The target is a DUF1842 domain-containing protein from Mycobacterium sp.: MNPETPGLHPHYTLICDDVRLELGNRFSLIGVFQNIVTAQLPISLVKLAAVTYWHGQGTGAAQVRVVSPDRTEVIVISEPTTIDLPAGGFTHNVVLFVNVALQREGTYWVQTLLDSKVVGEVPFSVVLQQPESA

The starting binder is an antibody Fv: VH: QVQLVQSGAELKKPGSSVKVSCKASGYTFTNSAMNWVKQAPGQGLEWIGRILVRYGETHYNQDFKDKATLTVDKSTNTAYMELSSLRSEDTAVYYCARHILDEGEDWGQGTLVTVSS VL: DIQMTQSPSTLSASVGDRVTITCKASENIYAFVSWYQQKPGKAPKLLIYGADDLKTGVPSRFSGSGSGTDFTLTISSLQPDDFATYYCGQEFSKKSTFGQGTKVEVK

A model of the two together, with the target as the first chain:
């Protein structure tokens, strides 16, 4: 983290099945993953959460979207959330998607947008695994 | 640099078909979609459909679903649009346009298709 | 389907004028708008993408602005080469749509 760099910066994004609010203004990340192994496609994820740690200074509209492996389609995109940080500020931003349809194997991209421009991305893979013995 | 070169002008009779080609270069063809757009004489731009090059999956404007068929040949980096059962209202310039998220579109030079009796 | 409505349909202007063309989307498309220039007998040429990003090689007198539903293309000082028809297009939804066009012609 470089608190002297102007602007808002996403430090990391974690992808998980769910996020739950806990007592004391904390939250739990449930089912952090980087790979989905499935017996069939298409699949629908009941929930998909993205947790981004922001640091820096400034105000901007943050969104998260999931992009197809060939980078030609947006699968889901969040409504904008305002990130507003004082100098040396930091916060987590949580986005929860429901019923996310994934059509194909491959590497999907969870992209972070600031004012509609991509400022970061993390991958996850979907792998079709054939049942043992036919 | 991105280049989309379309096949030449066509003069066709009503009831026939035409296949317009769009040869792509200067980028990874399979990491893109190809849009097709109609512009009738003196009119604006009308989206026909797109094909996801990697998968061959197509999405059509409902108005063109029974008119246009989109295909690709990955070995030659070429996209195709076939128009069937041509009528006079199909007279237009047809464009291919490369689609990748957040980059806008690069367009081919256009192919004039004229349908006359 | 997302409709794109441009105004004006025709605009008469002189060299040196500041020209403003607007495009309104029927629903929120954030900043996923492109602007194209088309001259007679030529293909559309990309000017602006992402609402305000200038395509490499496009003169800096062109600029774009807006987010949500209201977008603007501005030519700060019109040049003889800028007399053309301009289109907006949305890149937010699965189905591409275009404005009806704005013809910029000599006053």
């Amino acid at each position: 983290m470089n608190p002297e760099t102007p602007g808002l910066h996403p430090h990391y994004t974690l992808i998980c099945d769910d996020v739950r609010l806990e007592l004391g203004n904390r939250f739990s990340l449930i089912g952090v993953f980087q790979n989905i192994v499935t017996a069939q496609l298409p699949i629908s994820l009941v929930k998909l959460a993205a947790v981004t740690y922001w640091h820096g200074q400034g105000t901007g509209a943050a969104q998260v979207r999931v992009v197809s492996p060939d980078r030609t389609e947006v699968i889901v995109i969040s409504e904008p959330t305002t990130i507003d940080l004082p100098a040396g500020g930091f916060t987590h931003n949580v986005v929860l998607f429901v019923n996310v349809a994934l059509q194909r194997e491959g590497t999907y991209w969870v992209q972070t947008l600031l004012d509609s421009k991509v400022v970061g991305e993390v991958p996850f893979s979907v792998v079709l695994q054939q049942p043992e013995s036919a | 640099q991105v280049q989309l070169v379309q096949s030449g002008a066509e003069l066709k009779k009503p009831g026939s078909s035409v296949k317009v080609s769009c040869k792509a270069s200067g980028y990874t063809f399979t990491n893109s979609a190809m849009n097709w757009v109609k512009q009738a004489p003196g009119q604006g731009l009308e989206w026909i459909g797109r094909i996801l090059v990697r998968y061959g999956e197509t999405h059509y404007n409902q108005d063109f679903k029974d008119k246009a068929t989109l295909t690709v040949d990955k070995s030659t980096n070429t996209a195709y649009m076939e128009l069937s059962s041509l009528r006079s209202e199909d007279t237009a310039v047809y464009y291919c346009a490369r689609h990748i998220l957040d980059e806008g579109e690069d367009w081919g030079q256009g192919t004039l298709v004229t349908v006359s009796s | 389907d997302i409709q794109m409505t441009q105004s004006p349909s025709t605009l008469s202007a002189s060299v040196g004028d500041r020209v403003t063309i607007t495009c309104k989307a029927s629903e929120n498309i954030y900043a996923f708008v492109s602007w194209y220039q088309q001259k007679p007998g030529k293909a559309p040429k990309l000017l602006i993408y992402g609402a305000d990003d200038l395509k490499t090689g496009v003169p800096s007198r062109f600029s774009g602005s807006g987010s949500g539903t209201d977008f603007t293309l501005t030519i700060s000082s019109l040049q003889p080469d800028d007399f053309a028809t301009y289109y907006c297009g949305q890149e937010f939804s699965k189905k591409s749509t275009f404005g009806q066009g704005t013809k910029v012609e000599v006053k």

The site centers on a target loop, S68 to V74, where acidic D70 and E73 flank R71 and T72. Around it lie basic R65, R104 and K117 and hydrophobic V67 and I77. Target residues appear without a prefix, while H: and L: mark the binder's heavy and light chains, each numbered sequentially.

Each variant is built on the parent sequence, the best design so far, and compared with it. All structures and binding outcomes here are computed, not measured.

True or false: H:H59R + H:L101F would boost affinity? H:H59 in CDR-H2 only grazes E73, while H:L101 in CDR-H3 nestles against V67 and R71 through V74.

Prediction: False; affinity falls steeply, and the model finds no reliable binding arrangement. Phenylalanine may be too bulky for the loop, though either mutation could be responsible.

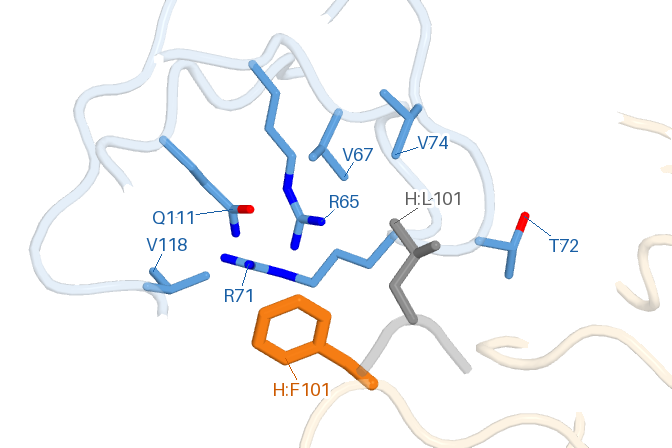
H:L101F is overlaid on the parent's pose, with the old side chain gray, the new one orange and target residues, including V67, R71 and V74, blue. Dashes in these pictures mark polar contacts in a single prediction; the discussion ignores those that don't recur across predictions.

In the model, does H:R54N + L:E91D tighten or loosen the complex? H:R54 in CDR-H2 rests against D70, and L:E91 in CDR-L3 has no stable target contact.

Prediction: It loosens the complex greatly, leaving the binder's placement uncertain. Removing a positive charge beside acidic D70 is one plausible cause.

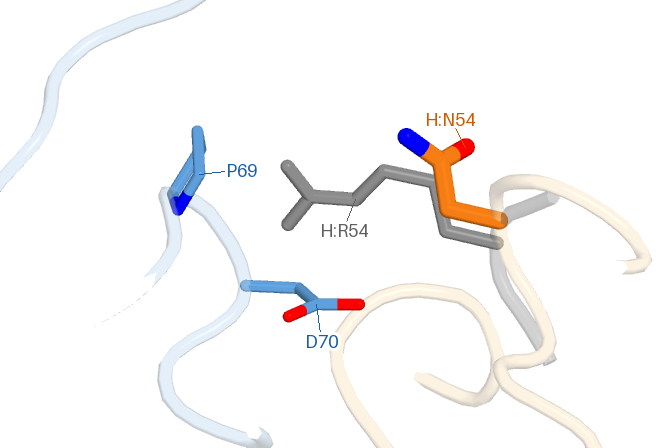
H:R54N is shown with target residues P69 and D70.

Suppose someone swaps in H:I100L + L:D52R. Is that an upgrade for binding? H:I100 in CDR-H3 brushes R71, and L:D52 in CDR-L2 forms a salt bridge with K117.

Prediction: No, a major downgrade, with no dependable pose. The charge reversal probably turns attraction to K117 into repulsion.

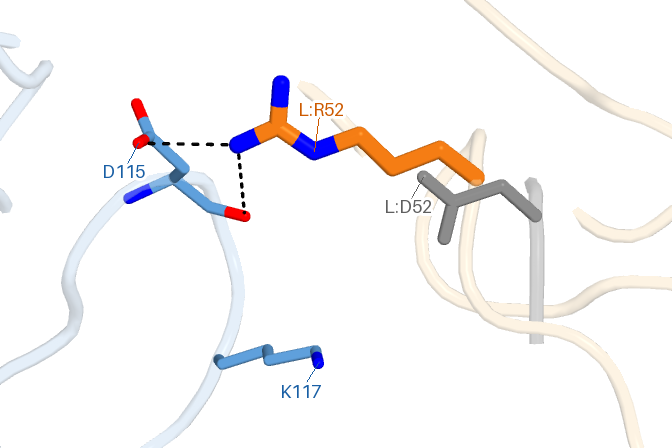
L:D52R is shown with target residues D115 and K117.

True or false: H:N31H would raise affinity? H:N31 in CDR-H1 makes glancing contact with D70 and T72.

Prediction: False; affinity goes down. Histidine grazes only D70, a change too small to explain the result well.

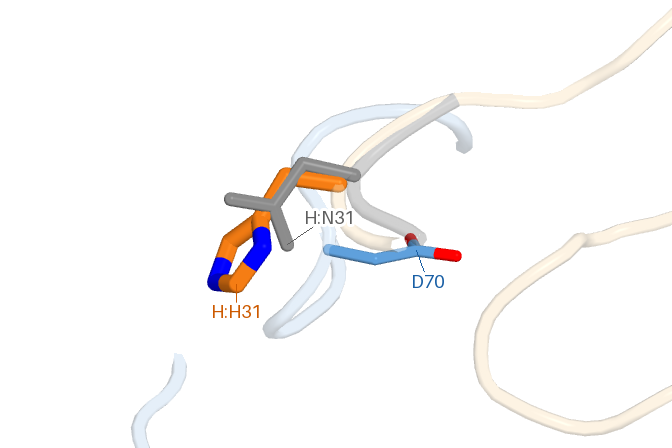
H:N31H is shown with target residue D70.

Does H:Y55N + L:Y30R tighten or loosen the modelled complex? H:Y55 in CDR-H2 lies against D70 and R104. L:Y30 in CDR-L1 contacts Q63 and P80 and hydrogen-bonds to E79.

Prediction: It loosens the complex severely, and no clear pose emerges. Both chains give up a broad aromatic surface that the replacements probably cannot match.

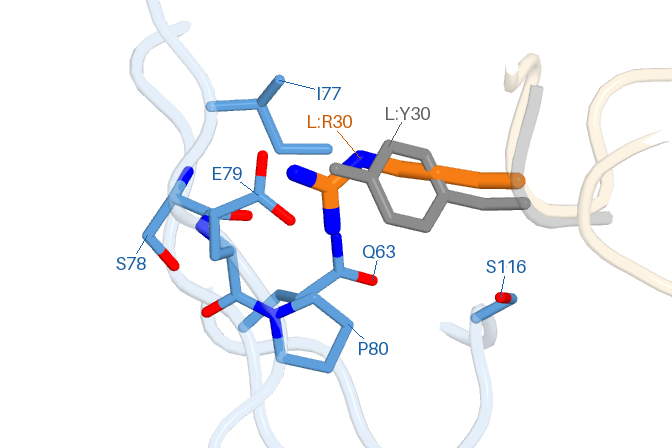
L:Y30R is overlaid on the parent's pose with target residues including Q63, E79 and P80.

Suppose H:L101M goes in alone, replacing the leucine that sits against V67 and R71 through V74. Is binding upgraded?

Prediction: No, it is sharply downgraded, and the model cannot place the binder reliably. Methionine is also hydrophobic, so shape seems to matter: a longer, flexible chain may fit worse than a compact, branched one.

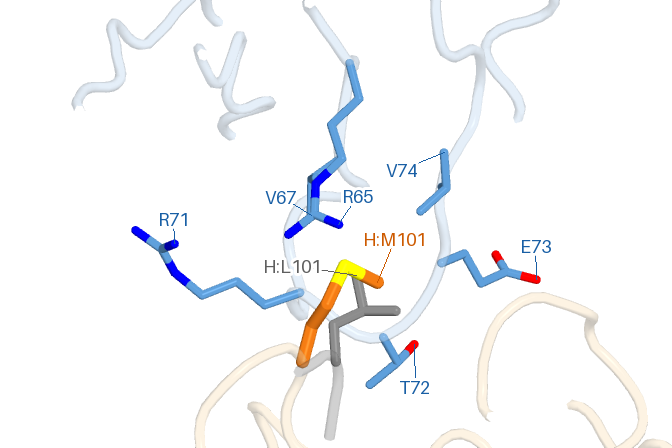
H:L101M is shown with target residues R65, V67 and R71 through V74.

True or false: H:R54S + L:D53S would improve affinity? H:R54 leans on D70, while L:D53 in CDR-L2 sits against K117 and forms a salt bridge with it.

Prediction: False; affinity drops a long way, with no trustworthy structure. Each serine removes a charge that complements the target, so both may contribute.

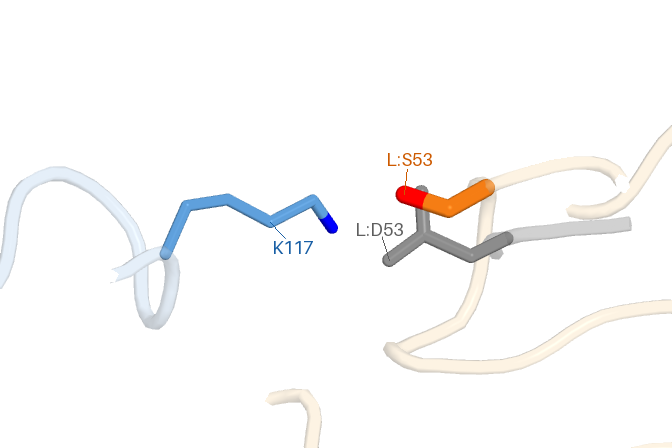
L:D53S is shown with target residue K117.

Is the modelled complex tighter or looser with H:R54S + L:D52F? The original residues contact D70 and form a salt bridge with K117, respectively.

Prediction: Much looser, and the binding arrangement is unresolved. Lost charge pairing is again a reasonable guess, although the shared H:R54S could account for both this result and the previous one.

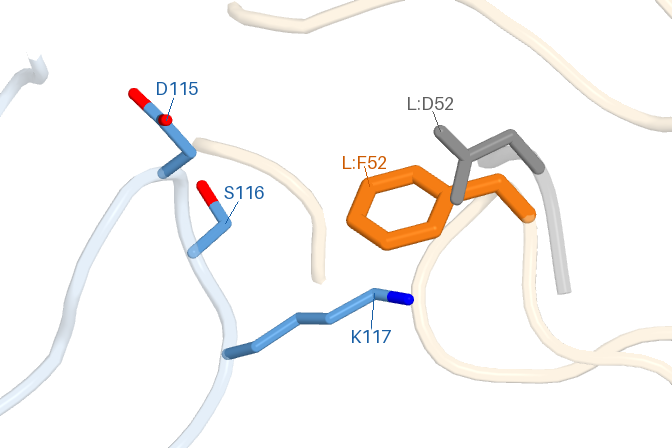
L:D52F is shown with target residues D115, S116 and K117.

Suppose the binder takes H:S32Q + H:D102V. Is that an upgrade? H:S32 in CDR-H1 skims D70 and T72, and H:D102 in CDR-H3 forms a salt bridge with R65.

Prediction: No, a large downgrade, without a settled pose. Valine cannot pair with the charge on R65, and glutamine may crowd the loop.

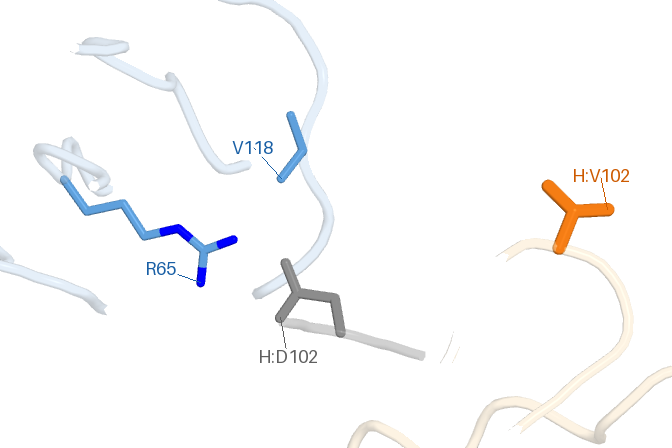
H:D102V is overlaid on the parent's pose with target residues R65 and V118.

True or false: H:L52R + H:I100T would boost affinity? H:L52 in CDR-H2 rests against E73, and H:I100 lightly touches R71.

Prediction: True, affinity goes up, and both mutations enter the parent sequence. H:R52 forms salt bridges with D70 and E73 and hydrogen-bonds to T72, although it also sits near positive R104. H:T100 still only brushes R71.

Elsewhere, H:D102 gains a salt bridge with R71 and a hydrogen bond to Q111 while approaching acidic E121, and H:E57 loses its like-charge contact with E73. Placing a cation between two acids is the likeliest benefit, but this variant does not isolate it.

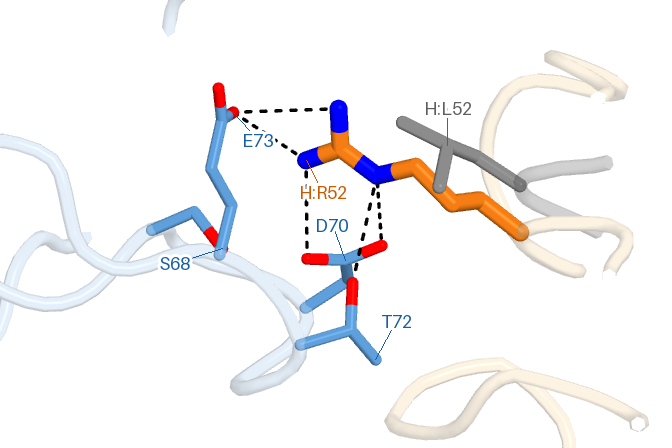
H:L52R is shown with target residues S68, D70, T72 and E73.

In the model, does H:N31G tighten or loosen the complex? H:N31 now lies at the fringe of P69, D70 and R71.

Prediction: It loosens the complex. Glycine grazes only D70. L:F32 gains contact with R65, but H:R54 loses its packing against D70, as does L:Y30 against P80. Since histidine also fares worse, asparagine may have the size and shape that best support this CDR.

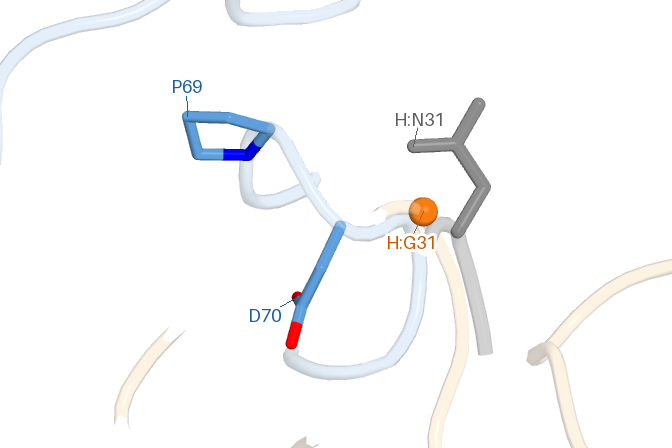
H:N31G is shown with target residues P69 and D70.

Suppose someone introduces H:R54E + L:A31S. Would binding benefit? H:R54 lies against D70, and L:A31 in CDR-L1 just reaches S116.

Prediction: No, a downgrade. L:S31 gains a hydrogen bond to S116, but H:E54 keeps only faint contact with D70. Repulsion between the two acids may outweigh the new bond.

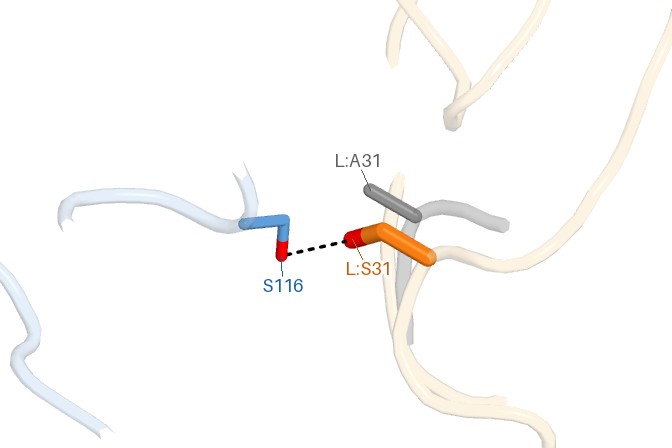
L:A31S is shown with target residue S116.

True or false: H:R52N + H:T100A would increase affinity? H:R52 bridges D70 and E73 and hydrogen-bonds to T72, while H:T100 skims R71.

Prediction: False; affinity plunges. H:N52 hydrogen-bonds to D70 and T72, but both salt bridges vanish, and H:A100 has no lasting contact. H:L101 loses a backbone hydrogen bond with R71, and H:D102 lets go of R71 and Q111. New contacts from H:H99 to T72 and L:F92 to I77 do not compensate. This suggests that neutral hydrogen bonds are a poor substitute for the arginine's charge.

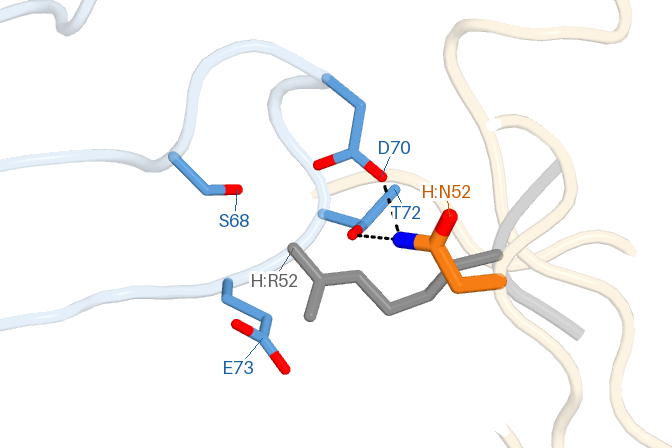
H:R52N is shown with target residues S68, D70, T72 and E73.

Does H:S32H + L:K94N tighten or loosen the computed complex? H:S32 grazes D70 and T72, and L:K94 in CDR-L3 forms a salt bridge with E73 in this parent.

Prediction: It loosens the complex greatly. Histidine makes the same faint contacts, while L:N94 disengages. L:Y30 loses its hydrogen bond to E79, and L:F32 trades L113 for R65. Losing a positive partner for E73 is a likely contributor.

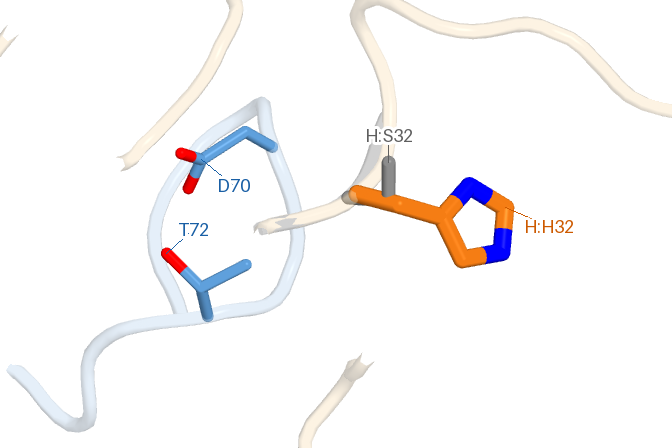
H:S32H is shown with target residues D70 and T72.

Suppose L:A31G trims the alanine that just reaches S116. Is that an upgrade for binding?

Prediction: Yes, an upgrade, and it joins the parent sequence. The glycine backbone hydrogen-bonds to S116, perhaps because removing the methyl group allows a closer approach. The gain comes even though H:L101 loses its backbone bond with R71 and H:D102 loses its links to R71 and Q111, so the contacts explain it only partly.

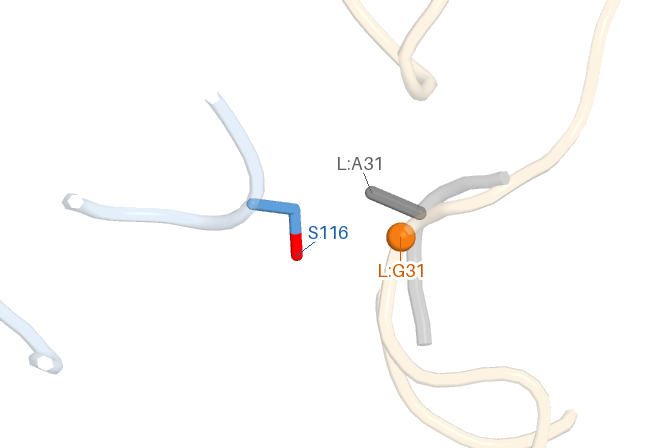
L:A31G is shown with target residue S116.

True or false: H:L101V + L:D53G would boost affinity? H:L101 still sits against V67 and R71 through V74, while L:D53 now touches K117 without a salt bridge.

Prediction: True, affinity rises, and both mutations are kept. H:V101 retains the leucine's contacts, adds R65, and hydrogen-bonds through its backbone to R65 and the backbone of R71. H:D102 regains R71 and Q111, and H:S32 forms a backbone-to-backbone bond with D70. L:G53 only brushes K117. The shorter valine may let CDR-H3 settle closer, though the glycine could also help.

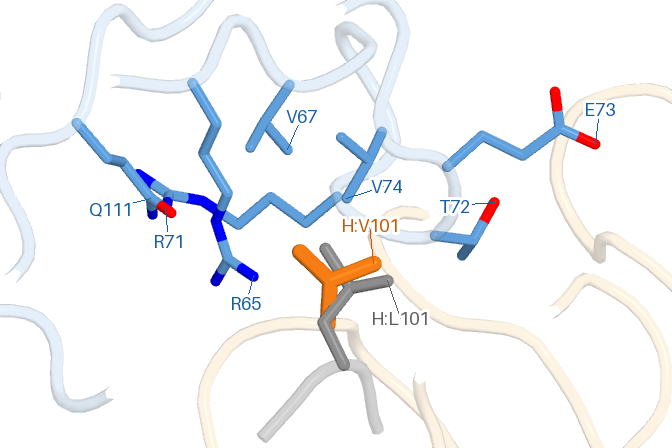
H:L101V is shown with target residues including R65, V67, R71 and Q111.

The best design carries H:L52R + H:I100T + H:L101V + L:A31G + L:D53G. It is predicted to bind far better than the starting antibody, and its interface is modelled with confidence.

Its sequence is: VH: QVQLVQSGAELKKPGSSVKVSCKASGYTFTNSAMNWVKQAPGQGLEWIGRIRVRYGETHYNQDFKDKATLTVDKSTNTAYMELSSLRSEDTAVYYCARHTVDEGEDWGQGTLVTVSS VL: DIQMTQSPSTLSASVGDRVTITCKASENIYGFVSWYQQKPGKAPKLLIYGADGLKTGVPSRFSGSGSGTDFTLTISSLQPDDFATYYCGQEFSKKSTFGQGTKVEVK

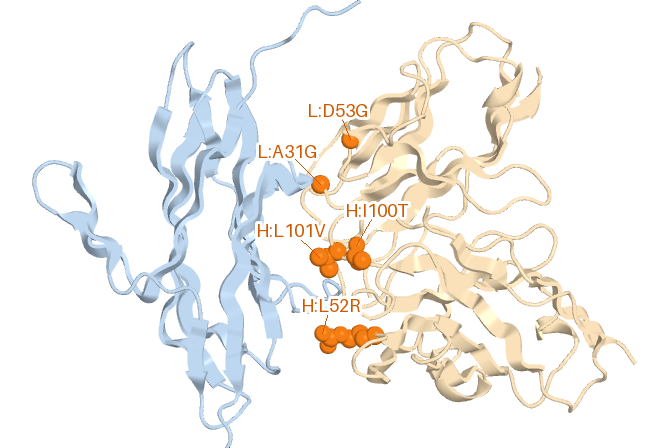
The final complex shows the target in pale blue and the binder in pale orange, with side chains that differ from the start as orange spheres.

So what does this target want? At its acidic loop, the predictions favor positive charge: H:R52 spanning D70 and E73, with H:R54 beside D70. In CDR-H3 they favor a compact, branched hydrophobic residue, H:V101, whose backbone can also reach the target. Acids meet the surrounding basic residues, with H:D102 pairing with R65 and R71, H:E57 with R104, and L:D52 with K117.

Aromatics supply further packing in the best model: H:Y55 against D70 and R104, L:Y30 against E79 and P80, L:F32 against I77, L113 and S116, and framework L:Y49 against K117. Beside S116, tiny L:G31 is preferred over alanine.

The single mutations argue against methionine at heavy position 101 and against histidine or glycine in place of H:N31. With less certainty, since these changes come in pairs, the predictions also disfavor phenylalanine at heavy position 101, replacing H:Y55 and L:Y30, and removing or reversing the charges at H:R52, H:R54, H:D102, L:D52 and L:K94.